Reshaping a nanobody against a YozE SAM-like protein

A phenylalanine sits on a helix of the YozE SAM-like domain-containing protein from Bacillaceae, offering an oily ring among tyrosines, serines and glutamates. The nanobody followed here was modelled against that surface. All structures were computed, and each reported shift in binding is a prediction rather than a measurement.

The target sequence: MTFKQWILQYINEDSPIGDLARDNKVDPKFPDSNSYEELYSYLFSQNASHLCLQSFEKAWQLYKSTATNA

The starting nanobody: QVQLQESGGGLVQAGGSLRLSCTASGRTSSILIMGWFRQAPGKEREFVATVLWKSGSTDYADSVKGRFTISRDNAKNTVYLQMNSLKPEDTAVYYCAALAYDPSSDYYYSKYWGQGTQVTVSS

A model of the two together, with the target as the first chain:
Amino acid sequence: MTFKQWILQYINEDSPIGDLARDNKVDPKFPDSNSYEELYSYLFSQNASHLCLQSFEKAWQLYKSTATNA
Amino acid sequence: QVQLQESGGGLVQAGGSLRLSCTASGRTSSILIMGWFRQAPGKEREFVATVLWKSGSTDYADSVKGRFTISRDNAKNTVYLQMNSLKPEDTAVYYCAALAYDPSSDYYYSKYWGQGTQVTVSS
């Protein structure tokens, strides 16, 4: 399960992770990838805010700790 | 802290070339990516090109692909943007940007911006 697929479980949360999930769902160019570097590079190219990047880091740590995709 | 200094902007005729430079100073060891954005009057700042600092892997906006080349010199902490076949549509303020990892920050990442350099392409 990729990060893109995994984060969709948070689509209804009123939280920064939920905001990231909703942005992910509506953005067909969001990478369907398990590469941490590809994901942060994409967000940087979209001029993501510090809050967005912070939300990504927190979500990534949670994904890494709970996902079995490795 | 990372400080970014751009140079190389100016006025050029359509079809011409310019080379932009951006030098990073300060705590440069944590830099993950450097790149260029641009902003034309009345428009949002848009992505131009990036280079991953360690691997050297590059990416470009579709509007500049084949005309612009980003490169880096890790020893000088410098990124370059070679702009060829310039068009009036390329007229903008060009900003150097860097992303650095900072796990001690509340944000985990720090974005840094240069002051910008004007590129004007006349017909």
């Amino acid at each position: 399960m990729t990060f893109k697929q995994w984060i969709l479980q948070y689509i209804n949360e009123d939280s920064p992770i939920g905001d990231l999930a909703r942005d992910n769902k509506v953005d067909p160019k969001f990478p369907d990838s398990n590469s941490y570097e590809e994901l942060y590079s994409y967000l940087f190219s979209q001029n993501a805010s510090h809050l967005c990047l912070q939300s990504f880091e927190k979500a990534w740590q949670l994904y890494k700790s709970t996902a079995t995709n490795a | 802290q990372v400080q970014l200094q751009e140079s190389g902007g100016g006025l050029v005729q359509a079809g011409g070339s310019l080379r932009l430079s951006c030098t990073a100073s300060g705590r440069t060891s944590s830099i993950l990516i450097m790149g260029w954005f641009r902003q034309a009057p009345g428009k949002e700042r848009e992505f131009v090109a990036t280079v991953l600092w360690k691997s050297g892997s590059t990416d470009y906006a579709d509007s500049v692909k084949g005309r612009f080349t980003i490169s880096r010199d890790n020893a000088k902490n410098t990124v370059y943007l070679q702009m060829n076949s310039l068009k009036p549509e390329d007229t903008a303020v060009y900003y150097c940007a860097a992303l650095a990892y900072d796990p001690s920050s509340d944000y985990y990442y720090s974005k840094y911006w240069g002051q910008g350099t004007q590129v004007t392409v006349s017909s």

Numbering runs sequentially along each chain, without an antibody scheme. The phenylalanine is target F44, initially surrounded by binder I33 in CDR1, framework F37, T50 in CDR2, and A97, L99 and K111 in CDR3. Each design was built from, and compared with, the best design so far.

The first design combined I33V in CDR1 with S110T in CDR3, and computed binding went up. The smaller valine stayed against target F44 but left S41, while the threonine made no lasting contact. Nearby, binder L32 and L52 gained contact with target E37, though CDR3 lost some contacts. Neither change could be credited alone, and both were carried forward.

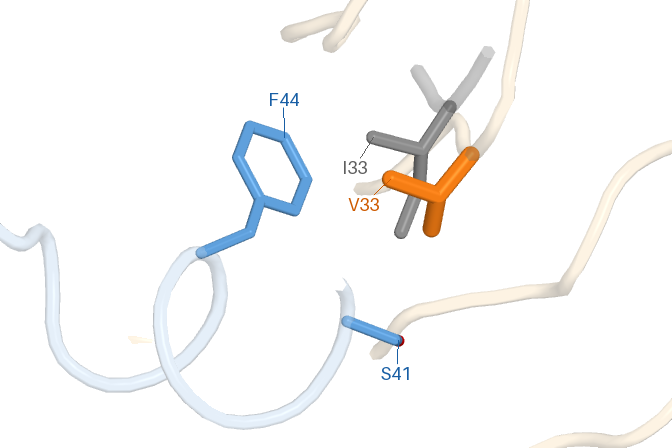
I33V beside target S41 and F44, with the old side chain gray, the new one orange and target residues blue. Here and below, any dashes link polar atoms that lie close in one sampled model; the description keeps to bonds found in a majority of the models.

G35D, in CDR1, was predicted to bind far worse. The glycine had only grazed target F44, and with aspartate the nanobody could not be placed reliably. There was probably little room for a side chain, particularly a charged one beside a nonpolar ring.

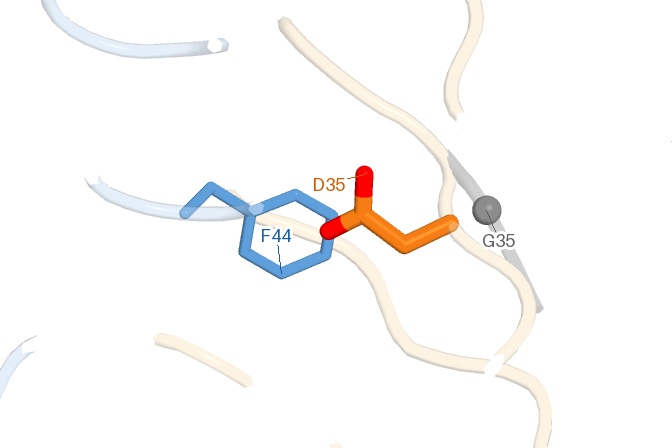
G35D near target F44, overlaid on the earlier pose.

Pairing L32I in CDR1 with Y107L in CDR3 was computed to be unfavorable. The isoleucine kept target Y40 but lost E37. The new leucine reached target H50 and Q54, where the tyrosine had no consistent partner, but that added contact did not make the pair worth keeping.

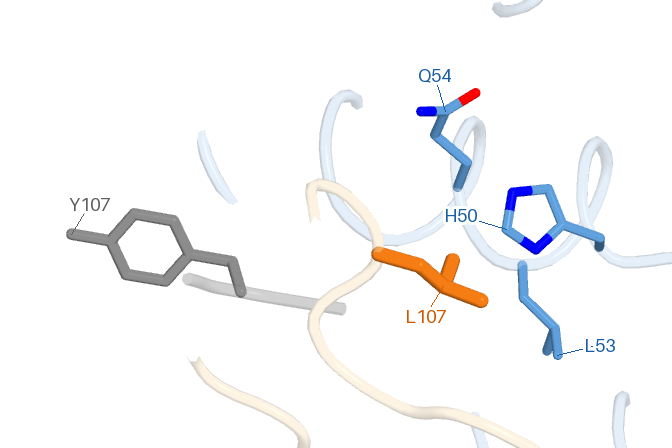
Y107L near target H50, L53 and Q54, with the old binder overlaid on the new pose.

With L52I in CDR2 and K111I in CDR3, the nanobody was predicted to bind better. Binder I52 kept target E37 and S41 while losing E38. The lysine had hydrogen-bonded to target N47 and the backbone of A48; isoleucine gave up those bonds and lay against F44, N47 and L53. A nonpolar side chain may suit this oily patch better than a charge, although neither change was tested alone. Both were kept.

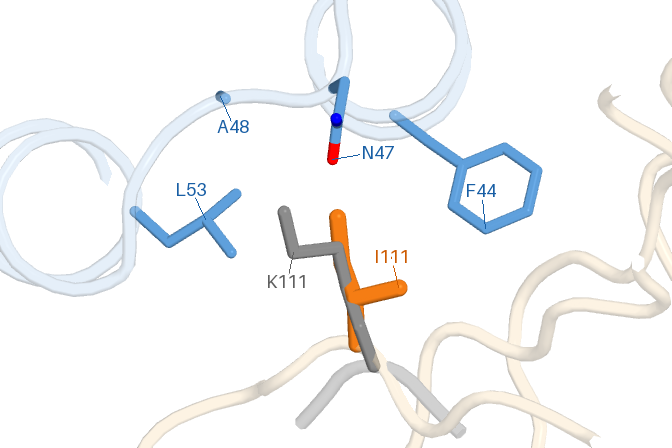
K111I among target F44, N47, A48 and L53.

Y108R and I111V, both in CDR3, sent computed binding down. Arginine formed a salt bridge with target E57 but surrendered the tyrosine's contacts with Q54 and K58. Valine, a carbon smaller than isoleucine, held target F44 but no longer reached N47 or L53, and binder W113 also lost N47. The lost packing may have outweighed the new charge pair.

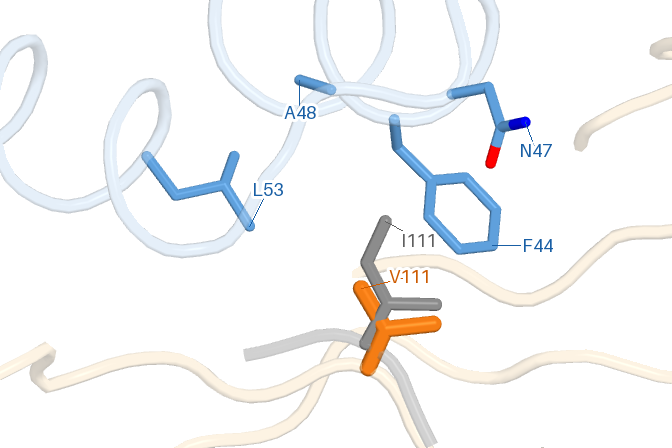
I111V among target F44, N47, A48 and L53.

The combination of G35P and L99F was computed to be strongly unfavorable. Binder L99 had nestled among target Y40, F44 and L53, and the variant gave no trustworthy complex. A larger ring could have crowded that spot, or proline could have distorted the binder's backbone near F44.

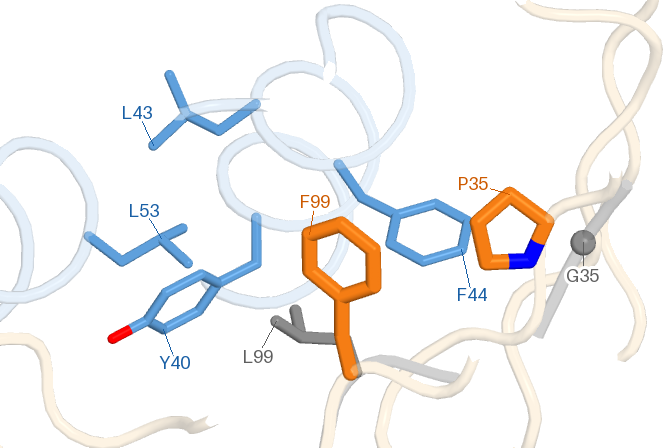
L99F and G35P near target Y40, L43, F44 and L53, overlaid on the earlier pose.

Next came T50H with L99V, and computed binding fell sharply. Both original residues had touched target F44, and no dependable arrangement emerged without them. Histidine added bulk while valine shortened the reach, so either might have spoiled the fit around the ring.

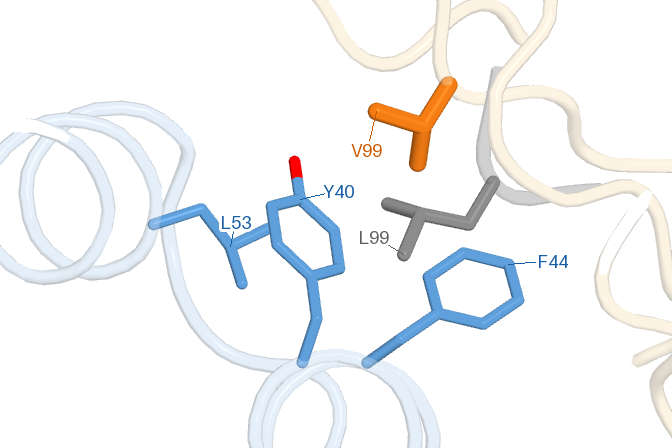
L99V beside target Y40, F44 and L53.

S105H and Y108V, in CDR3, left computed binding about the same. Neither serine nor histidine at 105 engaged the target consistently. Valine kept target Q54 and traded E57 and K58 for H50, suggesting that the large ring was dispensable. The best design so far stayed in place.

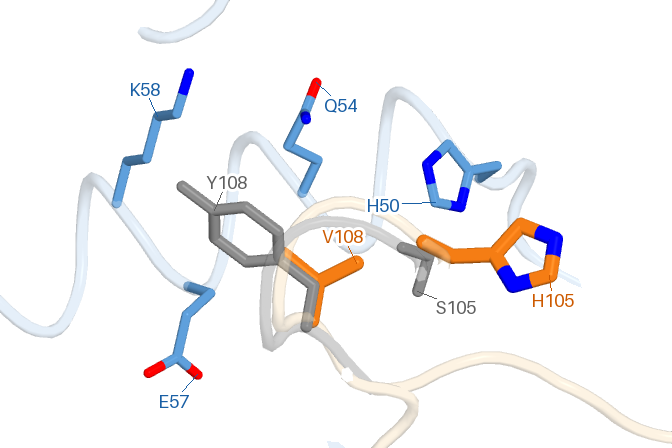
Y108V and S105H with target H50, Q54, E57 and K58.

Another CDR3 pair, A98V and Y108A, was computed to be roughly neutral and was not kept. Position 98 only brushed target F44 before and after, while alanine at 108 retained just Q54. Binder S105 gained a hydrogen bond to target H50, and binder D106 a salt bridge to K58, which may have compensated.

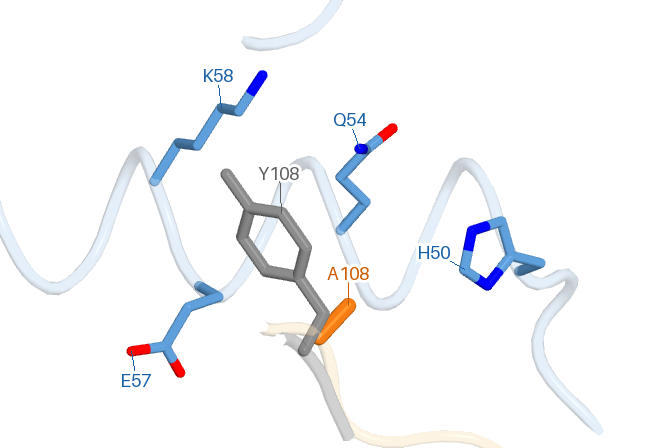
Y108A with target H50, Q54, E57 and K58.

A design carrying G35N and Y108F was predicted to bind far worse. It produced no reliable complex to inspect. Asparagine added bulk near target F44, whereas phenylalanine merely removed a hydroxyl near Q54, E57 and K58, making the glycine replacement the likelier cause.

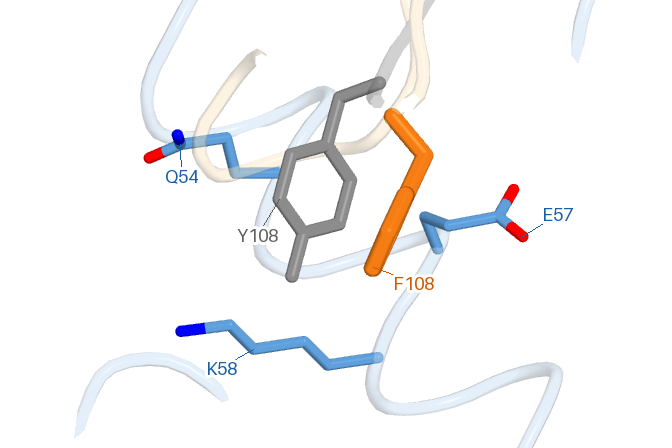
Y108F near target Q54, E57 and K58, overlaid on the earlier pose.

With L32N and M34F in CDR1, computed binding went down steeply. The leucine had rested against target E37 and Y40, while the methionine had scarcely met F44. The variant's position on the target was too uncertain to explain the drop. A polar asparagine may have been a poor partner for Y40, or phenylalanine may have disturbed the nanobody's own interior.

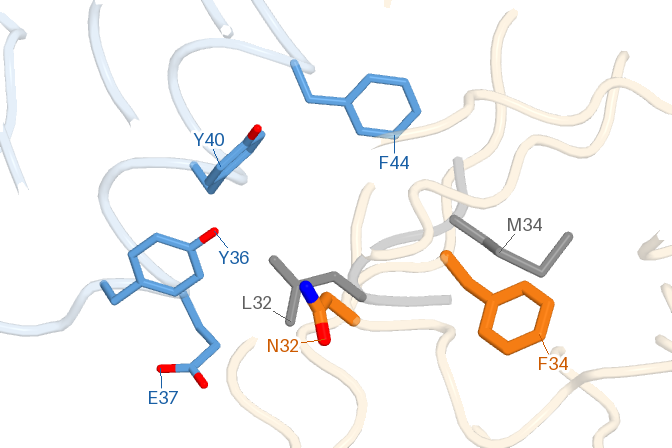
L32N and M34F near target Y36, E37, Y40 and F44.

Y108F on its own made little difference to predicted binding and was not carried forward. Phenylalanine covered target Q54, E57 and K58 just as tyrosine had, and binder T110 picked up a hydrogen bond to target H50. The hydroxyl therefore seemed unnecessary, which pointed more firmly to G35N as the trouble in the earlier pairing.

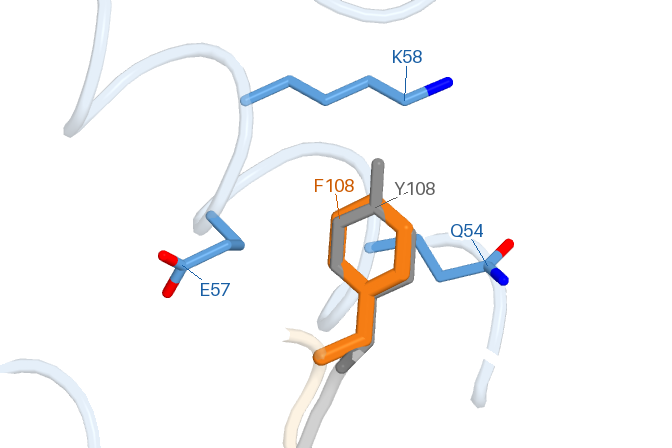
Y108F beside target Q54, E57 and K58.

Y101R, in CDR3, was computed to be favorable. The tyrosine had found no regular partner, but arginine donated a hydrogen bond to target Y36, and binder I52 regained its contact with target E38. The long, flexible side chain probably added an attachment at the edge of the site without disturbing the center. Since it came alone, this change could take the credit, and it was kept.

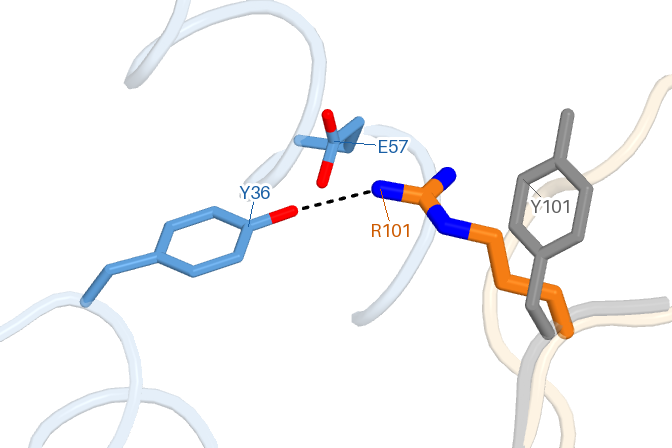
Y101R with target Y36 and E57.

Y109R, also in CDR3, was predicted to bind much worse. The tyrosine had lain against target Y36 and Y40. Arginine hydrogen-bonded to both, reached L53 and formed a salt bridge with E57, which looked like a richer set of interactions. However, binder Y108 lost target E57 and K58, and binder L32 lost target E37. Polar bonds must compete with water, and these may not have repaid the loss of ring-to-ring packing and neighboring contacts.

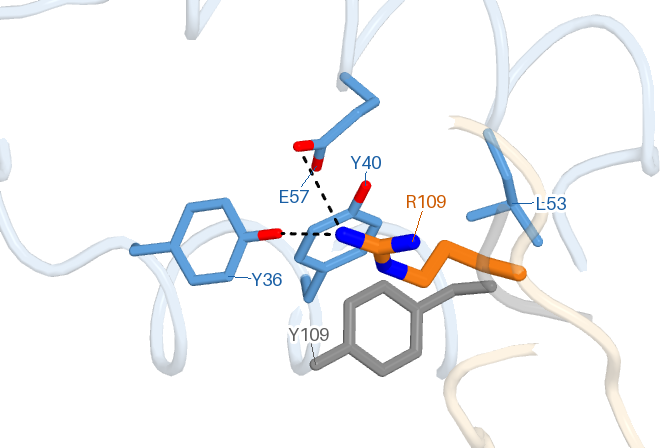
Y109R among target Y36, Y40, L53 and E57.

When G35E was combined with L99Y, computed binding dropped a long way. No credible complex emerged. Both changes put larger, more polar groups where glycine and leucine had sat near target F44, so crowding was a plausible cause, though their effects could not be separated.

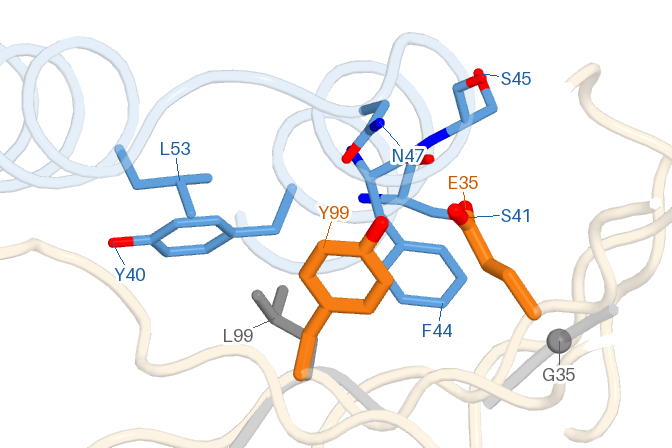
L99Y and G35E near target Y40, S41, F44, S45, N47 and L53, overlaid on the earlier pose.

The single CDR2 change I52Y was computed to be highly unfavorable. Isoleucine had fitted against target E37, E38 and S41, and with tyrosine the nanobody found no well-defined place on the target. A long, rigid ring was probably too much for a space that had accommodated leucine and isoleucine.

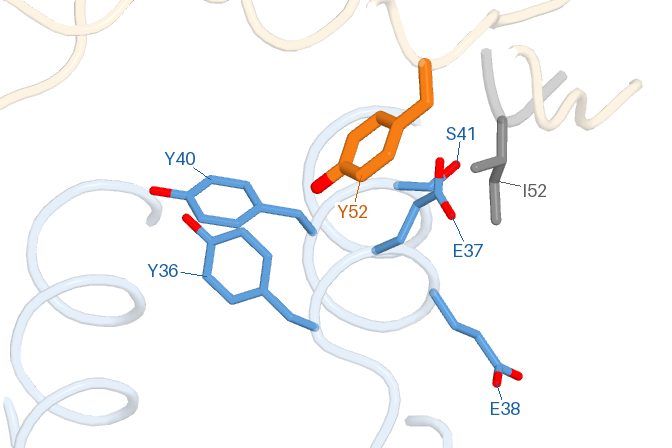
I52Y near target Y36, E37, E38, Y40 and S41.

L32K with M34V took computed binding sharply down. Lysine still touched target Y40 but lost E37, forming no salt bridge despite the opposite charges. Valine at 34, like methionine, hardly reached target F44. Other contacts shifted as well: binder V33 gained target Y40, while binder L99 lost target L53. The pair may have unsettled the fit beyond CDR1, but these modest shifts did not fully explain so large a fall.

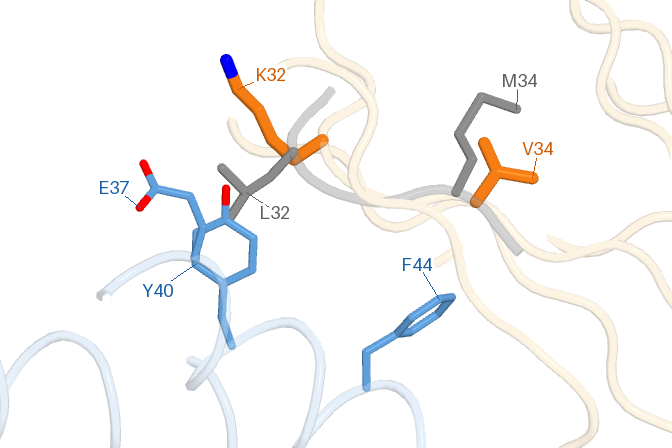
L32K and M34V with target E37, Y40 and F44.

A nanobody with I52L and Y108E was predicted to bind far worse, and its placement was too doubtful for contacts to be read. Leucine restored an earlier residue beside target E37, E38 and S41. Glutamate replaced a ring that had covered target Q54, E57 and K58, and might have been repelled by E57. Either the altered branching at 52 or the new charge at 108 could have been responsible.

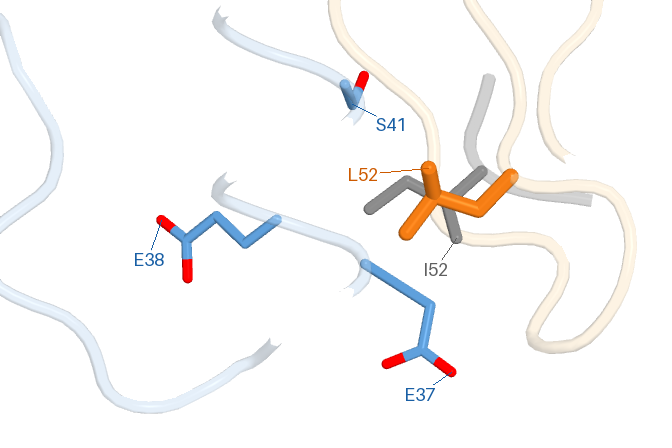
I52L beside target E37, E38 and S41.

Together, L32K and Y109M were computed to be very unfavorable. Lysine held neither of the leucine's partners, target E37 and Y40, and methionine kept Y40 but lost Y36. Binder I111 also slipped away from target N47. Both changes thinned the packing around the target's two tyrosines, which probably contributed to the result.

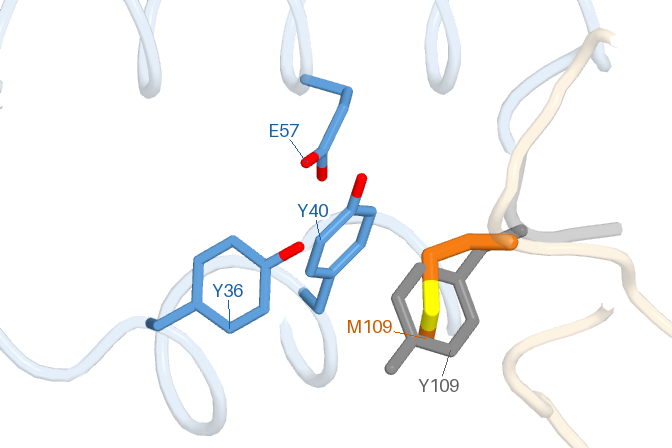
Y109M with target Y36, Y40 and E57.

The best design overall carried I33V, L52I, Y101R, S110T and K111I. It was predicted to bind far better than the starting nanobody, although its modelled interface was only moderately certain.

The final nanobody: QVQLQESGGGLVQAGGSLRLSCTASGRTSSILVMGWFRQAPGKEREFVATVIWKSGSTDYADSVKGRFTISRDNAKNTVYLQMNSLKPEDTAVYYCAALARDPSSDYYYTIYWGQGTQVTVSS

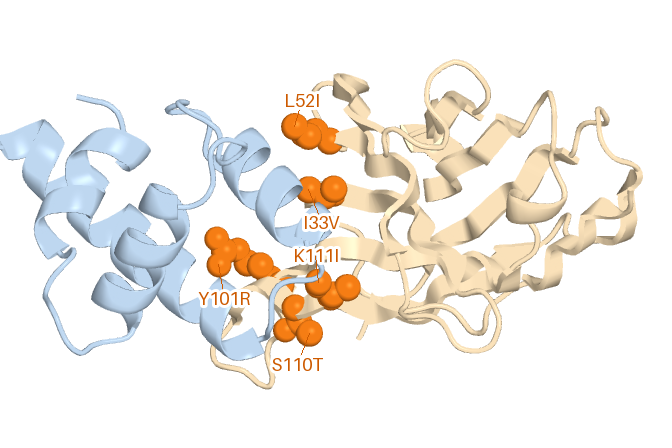
The whole final complex, with the target pale blue, the binder pale orange and the side chains that differ from the start as orange spheres.

Against this target, the predictions favor a snug, mostly nonpolar pocket around F44, built from binder V33, F37, T50, A97, L99 and I111, with framework F47 and W113 meeting target S45 and N47 alongside. Medium-sized aliphatic side chains appear to suit positions 99 and 111, where they reach both target F44 and L53. Binder G35 and L99 are best left alone: every design replacing either was predicted to bind far worse, though L99 was never changed by itself.

Around that pocket, the predictions favor leucine at binder position 32 against target E37 and Y40, isoleucine at 52 against E37, E38 and S41, tyrosine at 109 against Y36 and Y40, and arginine at 101 for a hydrogen bond to Y36. Position 108 is more forgiving, tolerating uncharged side chains of several sizes. The things to avoid are extra bulk at 35 or 52 and, on less clear-cut evidence, polar residues at 32 and charges at 108 or 109. Both designs that gained a salt bridge to target E57 were predicted to bind worse, so preserving close packing looks more valuable here than adding a charge pair.